The target is a hypoxanthine phosphoribosyltransferase from Bacteroidota, with this sequence: MSIQLHDKTFVPFISTNDVQQAVVRVAGEINTHYAAKSPVLLPVLDGAFMLAADLAKHLSVKAHFSFIKYKSYHNTQSTGKVASLLGLDIDIAGKDVIIVEDIIDTGLTVSYLLQELAKHNPASVKVAALLTKPDALQVPLTIDFKGIEIENRFVVGYGMDYNGLGRNLDCVYVLAGN

The starting design is a helical minibinder of 70 residues: SPGREIIKKKVKTLQNFFKNEGDSFSKSEKEEQIEFLRRKLRKKYSKSGELLKLVDKLLDELREEFVINN

Co-folded model of the target and the binder:
């Protein structure tokens, strides 16, 4: 069943069942990799909110969660721009950290986050994503825990939005006409 | 041409990223990011000498702005 968000039509692309199977698999990979450890998961808001909630249901490790938001100063007149992470309210020094993203396409935001997190001297920083677009990648980036690889198509749902709408759809839709 | 517009858009995206977040990266890291994008675009458009020249031109300009002169 197609849906309309603002001026665009979207059609079902990845079913709820397929999304959930990918989440369970990613959680299992994290559980195996961090067995007997206590990783710090850093889901990136707003997009990763639904992934983070479902992922947490399937993690067997004792995980800390700190939801973060990339803060951009694109519209400010700050001369000494200092990029900051809203929500990083725990000390990650010496900790095993996992960035959790809904989708990685260009990799630019994650590359920036990796640089900023490194300033806090974590023991490790790894990357988990529900969706990846390998053809869209513009920077060298290792994605350690991958859900589903997709072609370079515009998608919404499961936290992903088009101009603010679509985040609360429980599956993934793709822009019609692709 | 569609290939020209795609190349311009991808280089513009990286340019805007450097304008906004480039201070978080060393010159060598920015160089690596530029060269990664160059390799991807040259592979995708390897059959078109015109598009290969455009890729190199735009990325050389970006390198000049953010690696050499910054």

It has no reliably predicted position on the target. All structures and outcomes here are computed rather than measured, with each effect drawn from a comparison of predicted interfaces. Every candidate makes substitutions in the baseline, the best binder so far.

## Candidate 1: T13E and E32K

T13E adds a negative charge to binder helix 1, and E32K reverses a charge in helix 2. Neither original residue has dependable contacts. The candidate ranks about level with the start and is dropped. It still finds no settled position.

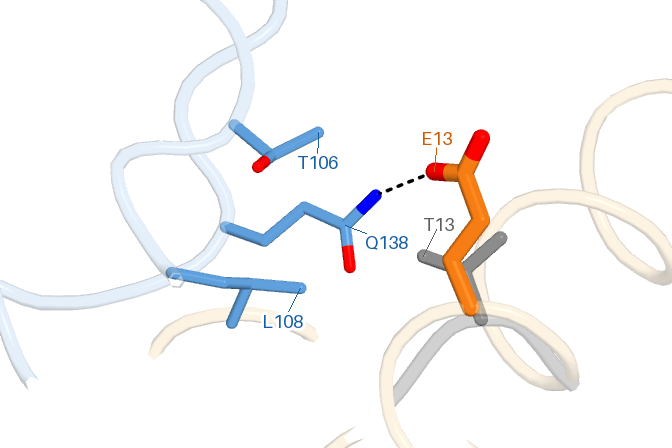
T13E near target T106, L108 and Q138, with the old side chain gray, the new one orange and target residues blue. Dashes in these pictures mark polar contacts in a single prediction; the text counts only contacts that most of the models share.

## Candidate 2: E21P and S24N

Both substitutions fall in helix 1, where no contacts can yet be assigned. The design ranks worse, so the start remains the baseline. Placement stays uncertain; proline may disturb the helix, but its effect cannot be separated from that of S24N.

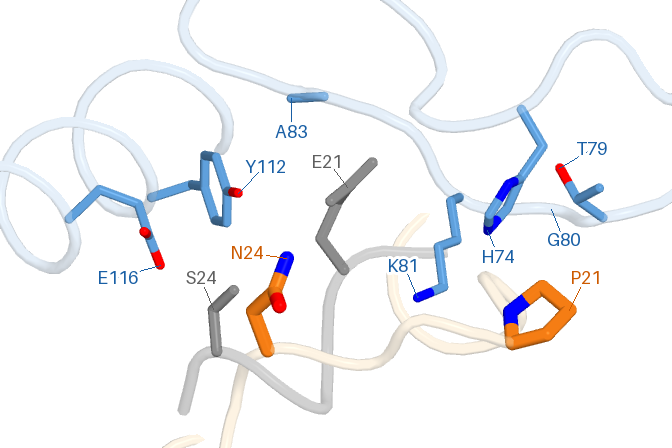
E21P and S24N with target H74, K81, A83, Y112 and E116.

## Candidate 3: K19I and E29Q

These remove a charge each from helices 1 and 2 of the still unplaced binder. The candidate comes out ahead in the prediction and becomes the baseline. It now has a defined position, with Q29 hydrogen-bonding to target Q115 and I19 making no consistent contact. The amide pairing may help, though either substitution could be responsible.

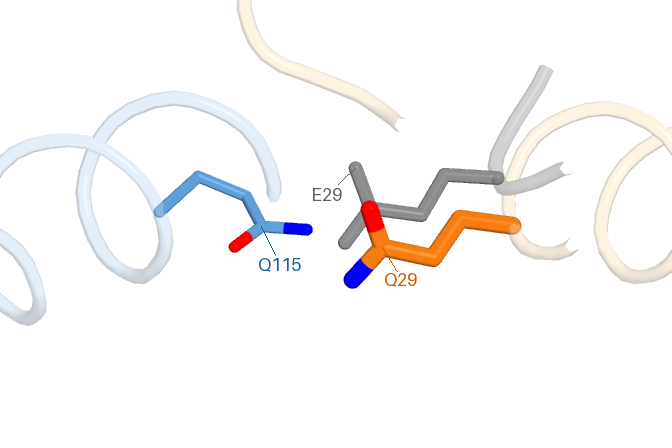
E29Q with target Q115.

## Candidate 4: Q33M

Binder Q33, in helix 2, rests against target V139. With methionine the modelled interaction gets stronger, and the substitution is kept. M33 meets the same valine, which probably prefers a nonpolar neighbor to an amide. Binder N20 also gains contact with target Y73.

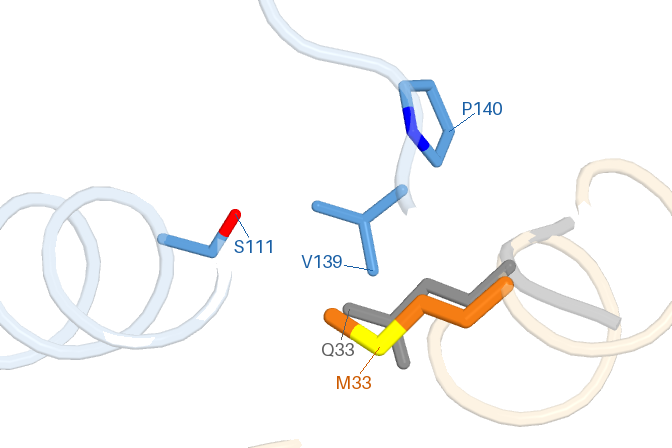
Q33M with target S111, V139 and P140.

## Candidate 5: F36W and K40Y

In helix 2, F36 lies along the target loop from L137 to P140. K40 hydrogen-bonds to the backbone of target P134, D135 and L137, and presses against the latter two. The candidate ranks far worse and is discarded. The binder loses its defined position, perhaps because tryptophan crowds the loop or tyrosine cannot reproduce lysine's bonds.

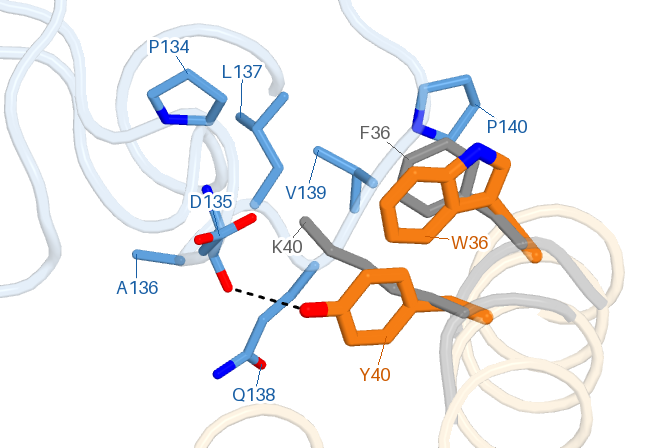
F36W and K40Y with target P134 through P140.

## Candidate 6: N20I

N20, in binder helix 1, touches target Y73. Isoleucine is expected to reduce affinity, so asparagine stays. I20 meets target K81 instead, apparently a poor exchange for the tyrosine contact.

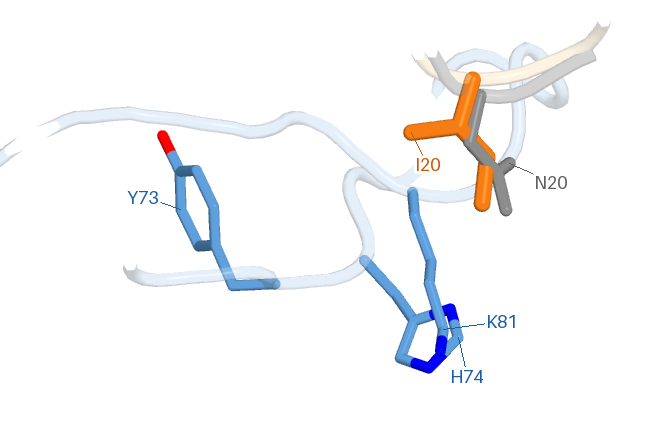
N20I with target Y73, H74 and K81.

## Candidate 7: E21Y

Binder E21 hydrogen-bonds to target Y70 and leans on Y112. Tyrosine leaves the ranking essentially unchanged and is not adopted. Y21 contacts target A83 and Y112, while binder K10 gains a backbone hydrogen bond with target Q138. These gains may simply offset the lost bond to Y70.

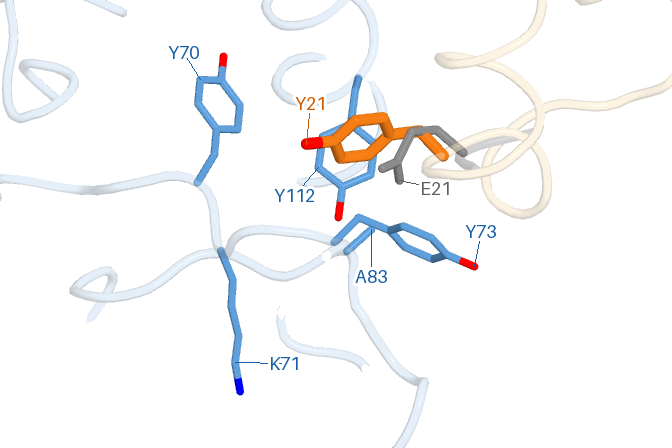
E21Y with target Y70, A83 and Y112.

## Candidate 8: N20D and E21Y

N20 contacts target Y73, and E21 contacts Y70 and Y112. Changing both makes little difference to the prediction, and the baseline stands. Y21 keeps Y112, while D20 has no lasting partner. The Y73 contact thus looks dispensable, so its loss alone may not explain N20I.

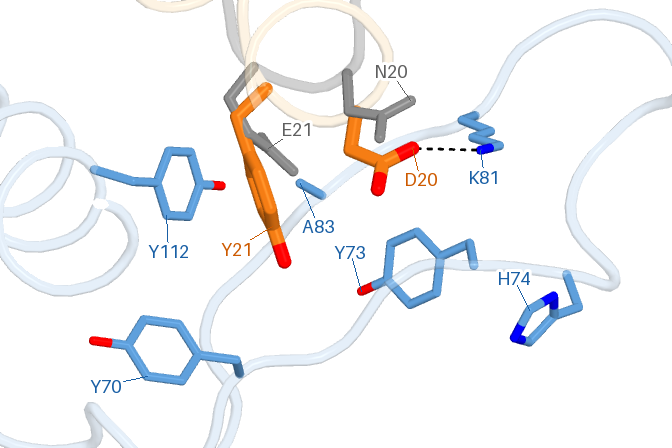
N20D and E21Y with target Y70, Y73, K81 and Y112.

## Candidate 9: F17T and M33N

F17, in helix 1, sits against target L108 and Y112, while M33 covers V139. The modelled interaction gets much weaker, and the pair is rejected. No reliable placement remains. Smaller polar residues probably leave both hydrophobic patches poorly covered.

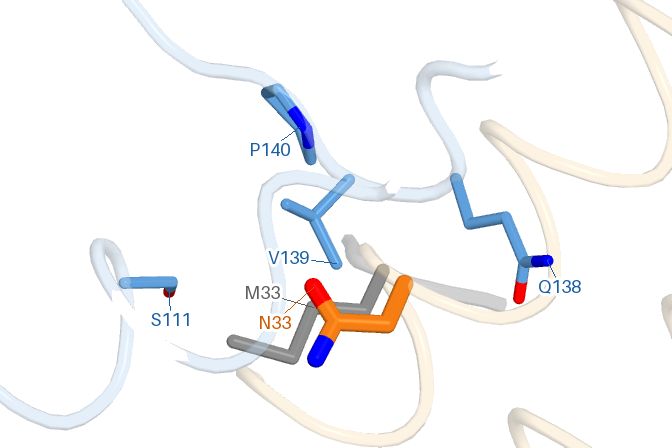
M33N with target S111, Q138, V139 and P140.

## Candidate 10: F17L

Here only the phenylalanine against target L108 and Y112 changes. The candidate falls far behind in the prediction, and F17 stays. The binder again has no settled position. Leucine is also hydrophobic, so the ring's size and flat face seem to matter.

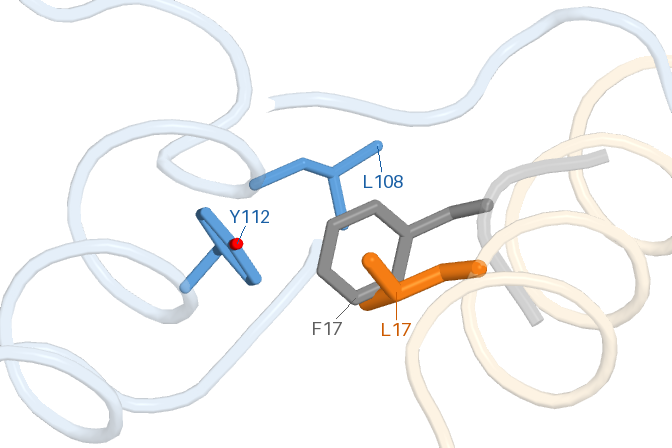
F17L with target L108 and Y112.

## Candidate 11: F17I and E21M

These replace the ring against target L108 and Y112 and the glutamate bonded to Y70. The design ranks much worse and is set aside. Its placement becomes uncertain, consistent with a need for a ring at 17, although E21M may contribute.

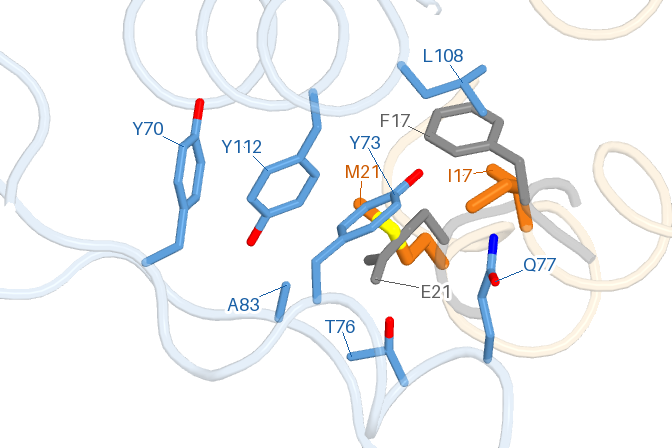
F17I and E21M with target Y70, A83, L108 and Y112.

## Candidate 12: F17H, E21Y and M33Q

In the baseline, F17 touches target L108 and Y112, E21 touches Y70 and Y112, and M33 touches V139. The combination is expected to reduce affinity and is not kept. The binder does stay docked, with H17 on target L108, Y21 on A83 and Y112, and Q33 on V139. Histidine's ring may partly stand in for phenylalanine, while undoing Q33M probably adds to the loss.

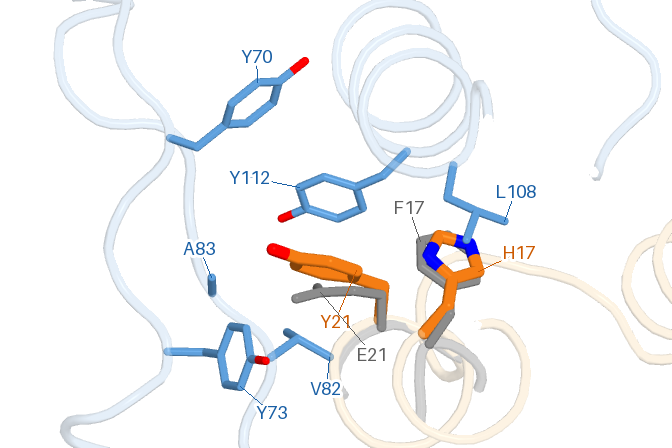
F17H and E21Y with target Y70, A83, L108 and Y112.

## Candidate 13: Q29A and E32Q

In helix 2, Q29 hydrogen-bonds to target Q115 and E32 lies against P140. The candidate comes out behind, leaving the baseline as it is. A29 has no stable contact and Q32 only grazes P140; either loss could matter. Binder E21 gains a hydrogen bond to target S72, while N20 leaves Y73.

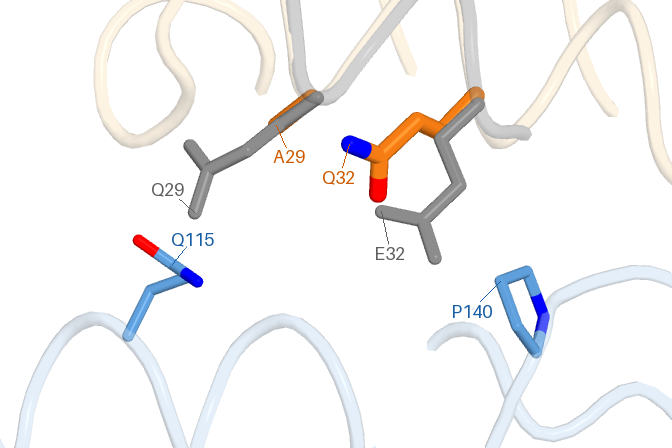
Q29A and E32Q with target Q115 and P140.

## Candidate 14: F36W and K40R

F36 covers target L137 to P140, and K40 bonds to the backbone of P134, D135 and L137. The modelled interaction weakens, so both originals stay. W36 keeps the loop contacts, but R40 bonds only to P134. Binder T13 gains target Q138, while binder E32 and L37 lose P140 and Q138, respectively. Since F36W also appears in candidate 5, arginine seems better tolerated than tyrosine at 40, perhaps because it remains a flexible, charged donor.

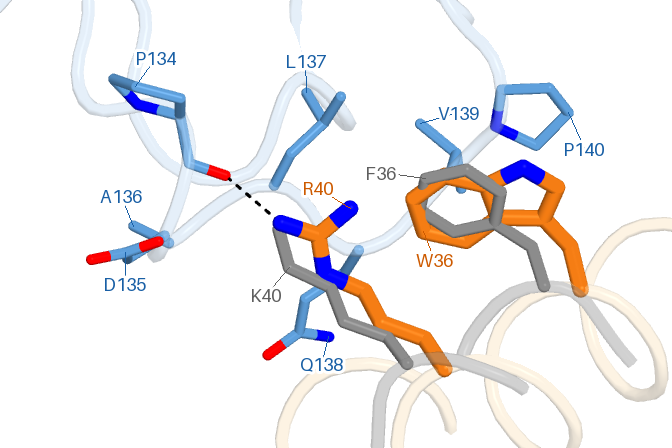
F36W and K40R with target P134 through P140.

## Candidate 15: E21H, K30I and V55I

E21 bonds to target Y70 and touches Y112, whereas K30 in helix 2 and V55 in helix 3 have no regular target partners. The candidate ranks better, and all three substitutions carry forward. H21 retains the hydrogen bond and nestles against both tyrosines, although binder N20 loses target Y73 and K40 loses its bond to D135. A ring that also hydrogen-bonds may suit this spot, but the isoleucines could contribute through the binder's fold.

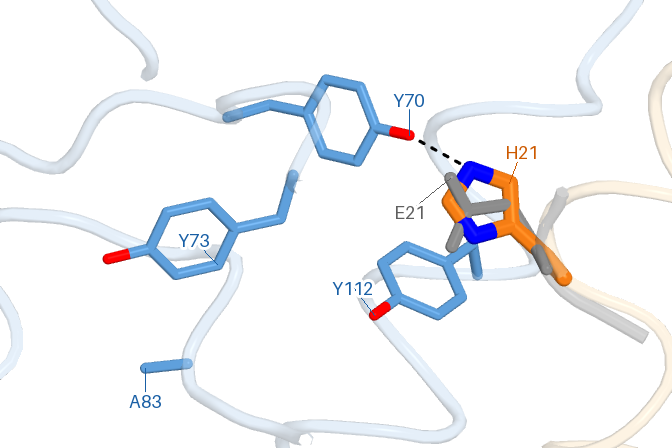
E21H with target Y70, Y73, A83 and Y112.

## Candidate 16: F25Y and L37N

F25, in the loop after binder helix 1, contacts target S111, Y112 and Q115. L37, in helix 2, rests on target Q138. The pair is expected to enhance affinity and forms the new baseline.

Y25 hydrogen-bonds to target S111 and the backbone of S111 and Y112, still touching Q115. N37 stays against Q138 and bonds to its side chain and backbone. Binder K10 trades packing on Q138 for a backbone hydrogen bond, and K40 regains its D135 bond while losing packing on D135 and L137. Both substitutions plausibly satisfy polar groups that the old side chains could only cover.

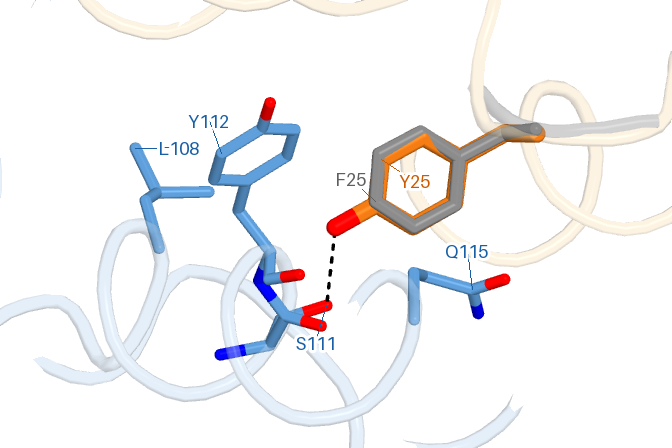
F25Y with target L108, S111, Y112 and Q115.

## Candidate 17: N37L

This restores leucine in place of the asparagine bonded to target Q138, with Y25 retained. The candidate ranks far worse, and N37 stays. L37 and binder K10 both touch Q138, but leucine's side chain cannot hydrogen-bond. This isolates position 37 and suggests that its polar bonds matter greatly in this design.

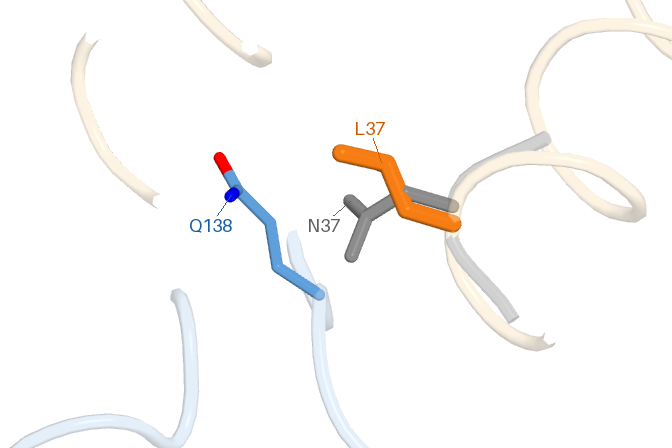
N37L with target Q138.

## What the predictions favor

The best design is candidate 16: SPGREIIKKKVKTLQNFFINHGDSYSKSQIEEMIEFNRRKLRKKYSKSGELLKLIDKLLDELREEFVINN

It carries K19I, E21H, F25Y, E29Q, K30I, Q33M, L37N and V55I, ranks far above the start, and has a confidently predicted interface.

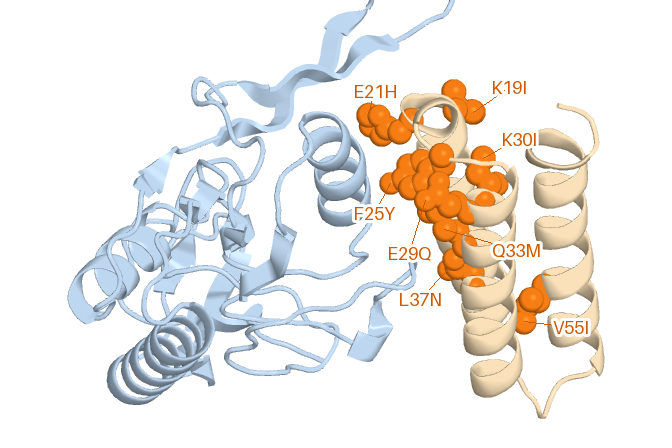
The final complex, with the target pale blue, the binder pale orange and side chains that differ from the start as orange spheres.

At the target helix bearing L108 and Y112, the predictions favor phenylalanine at binder position 17. Binder H21 and S24 also lean on Y112, S24 bonds to target E116, and Y25 offers a hydroxyl to S111 and nearby backbone. The earlier bonds from binder H21 to target Y70 and from Q29 to Q115 are not evident in the final model, so they appear less central.

Along target P134 to P140, the predictions favor nonpolar M33 against V139, F36 across the loop and E32 beside P140. The polar groups here call for hydrogen bonds: binder N37 pairs with Q138, supported by K10, and K40 reaches the backbone of P134, D135 and L137.

The predictions argue most directly against leucine at 17 or 37, isoleucine at 20 and glutamine at 33. Other replacements of F17, and bulkier residues at 36 and 40, also fare poorly, though only tested in combination.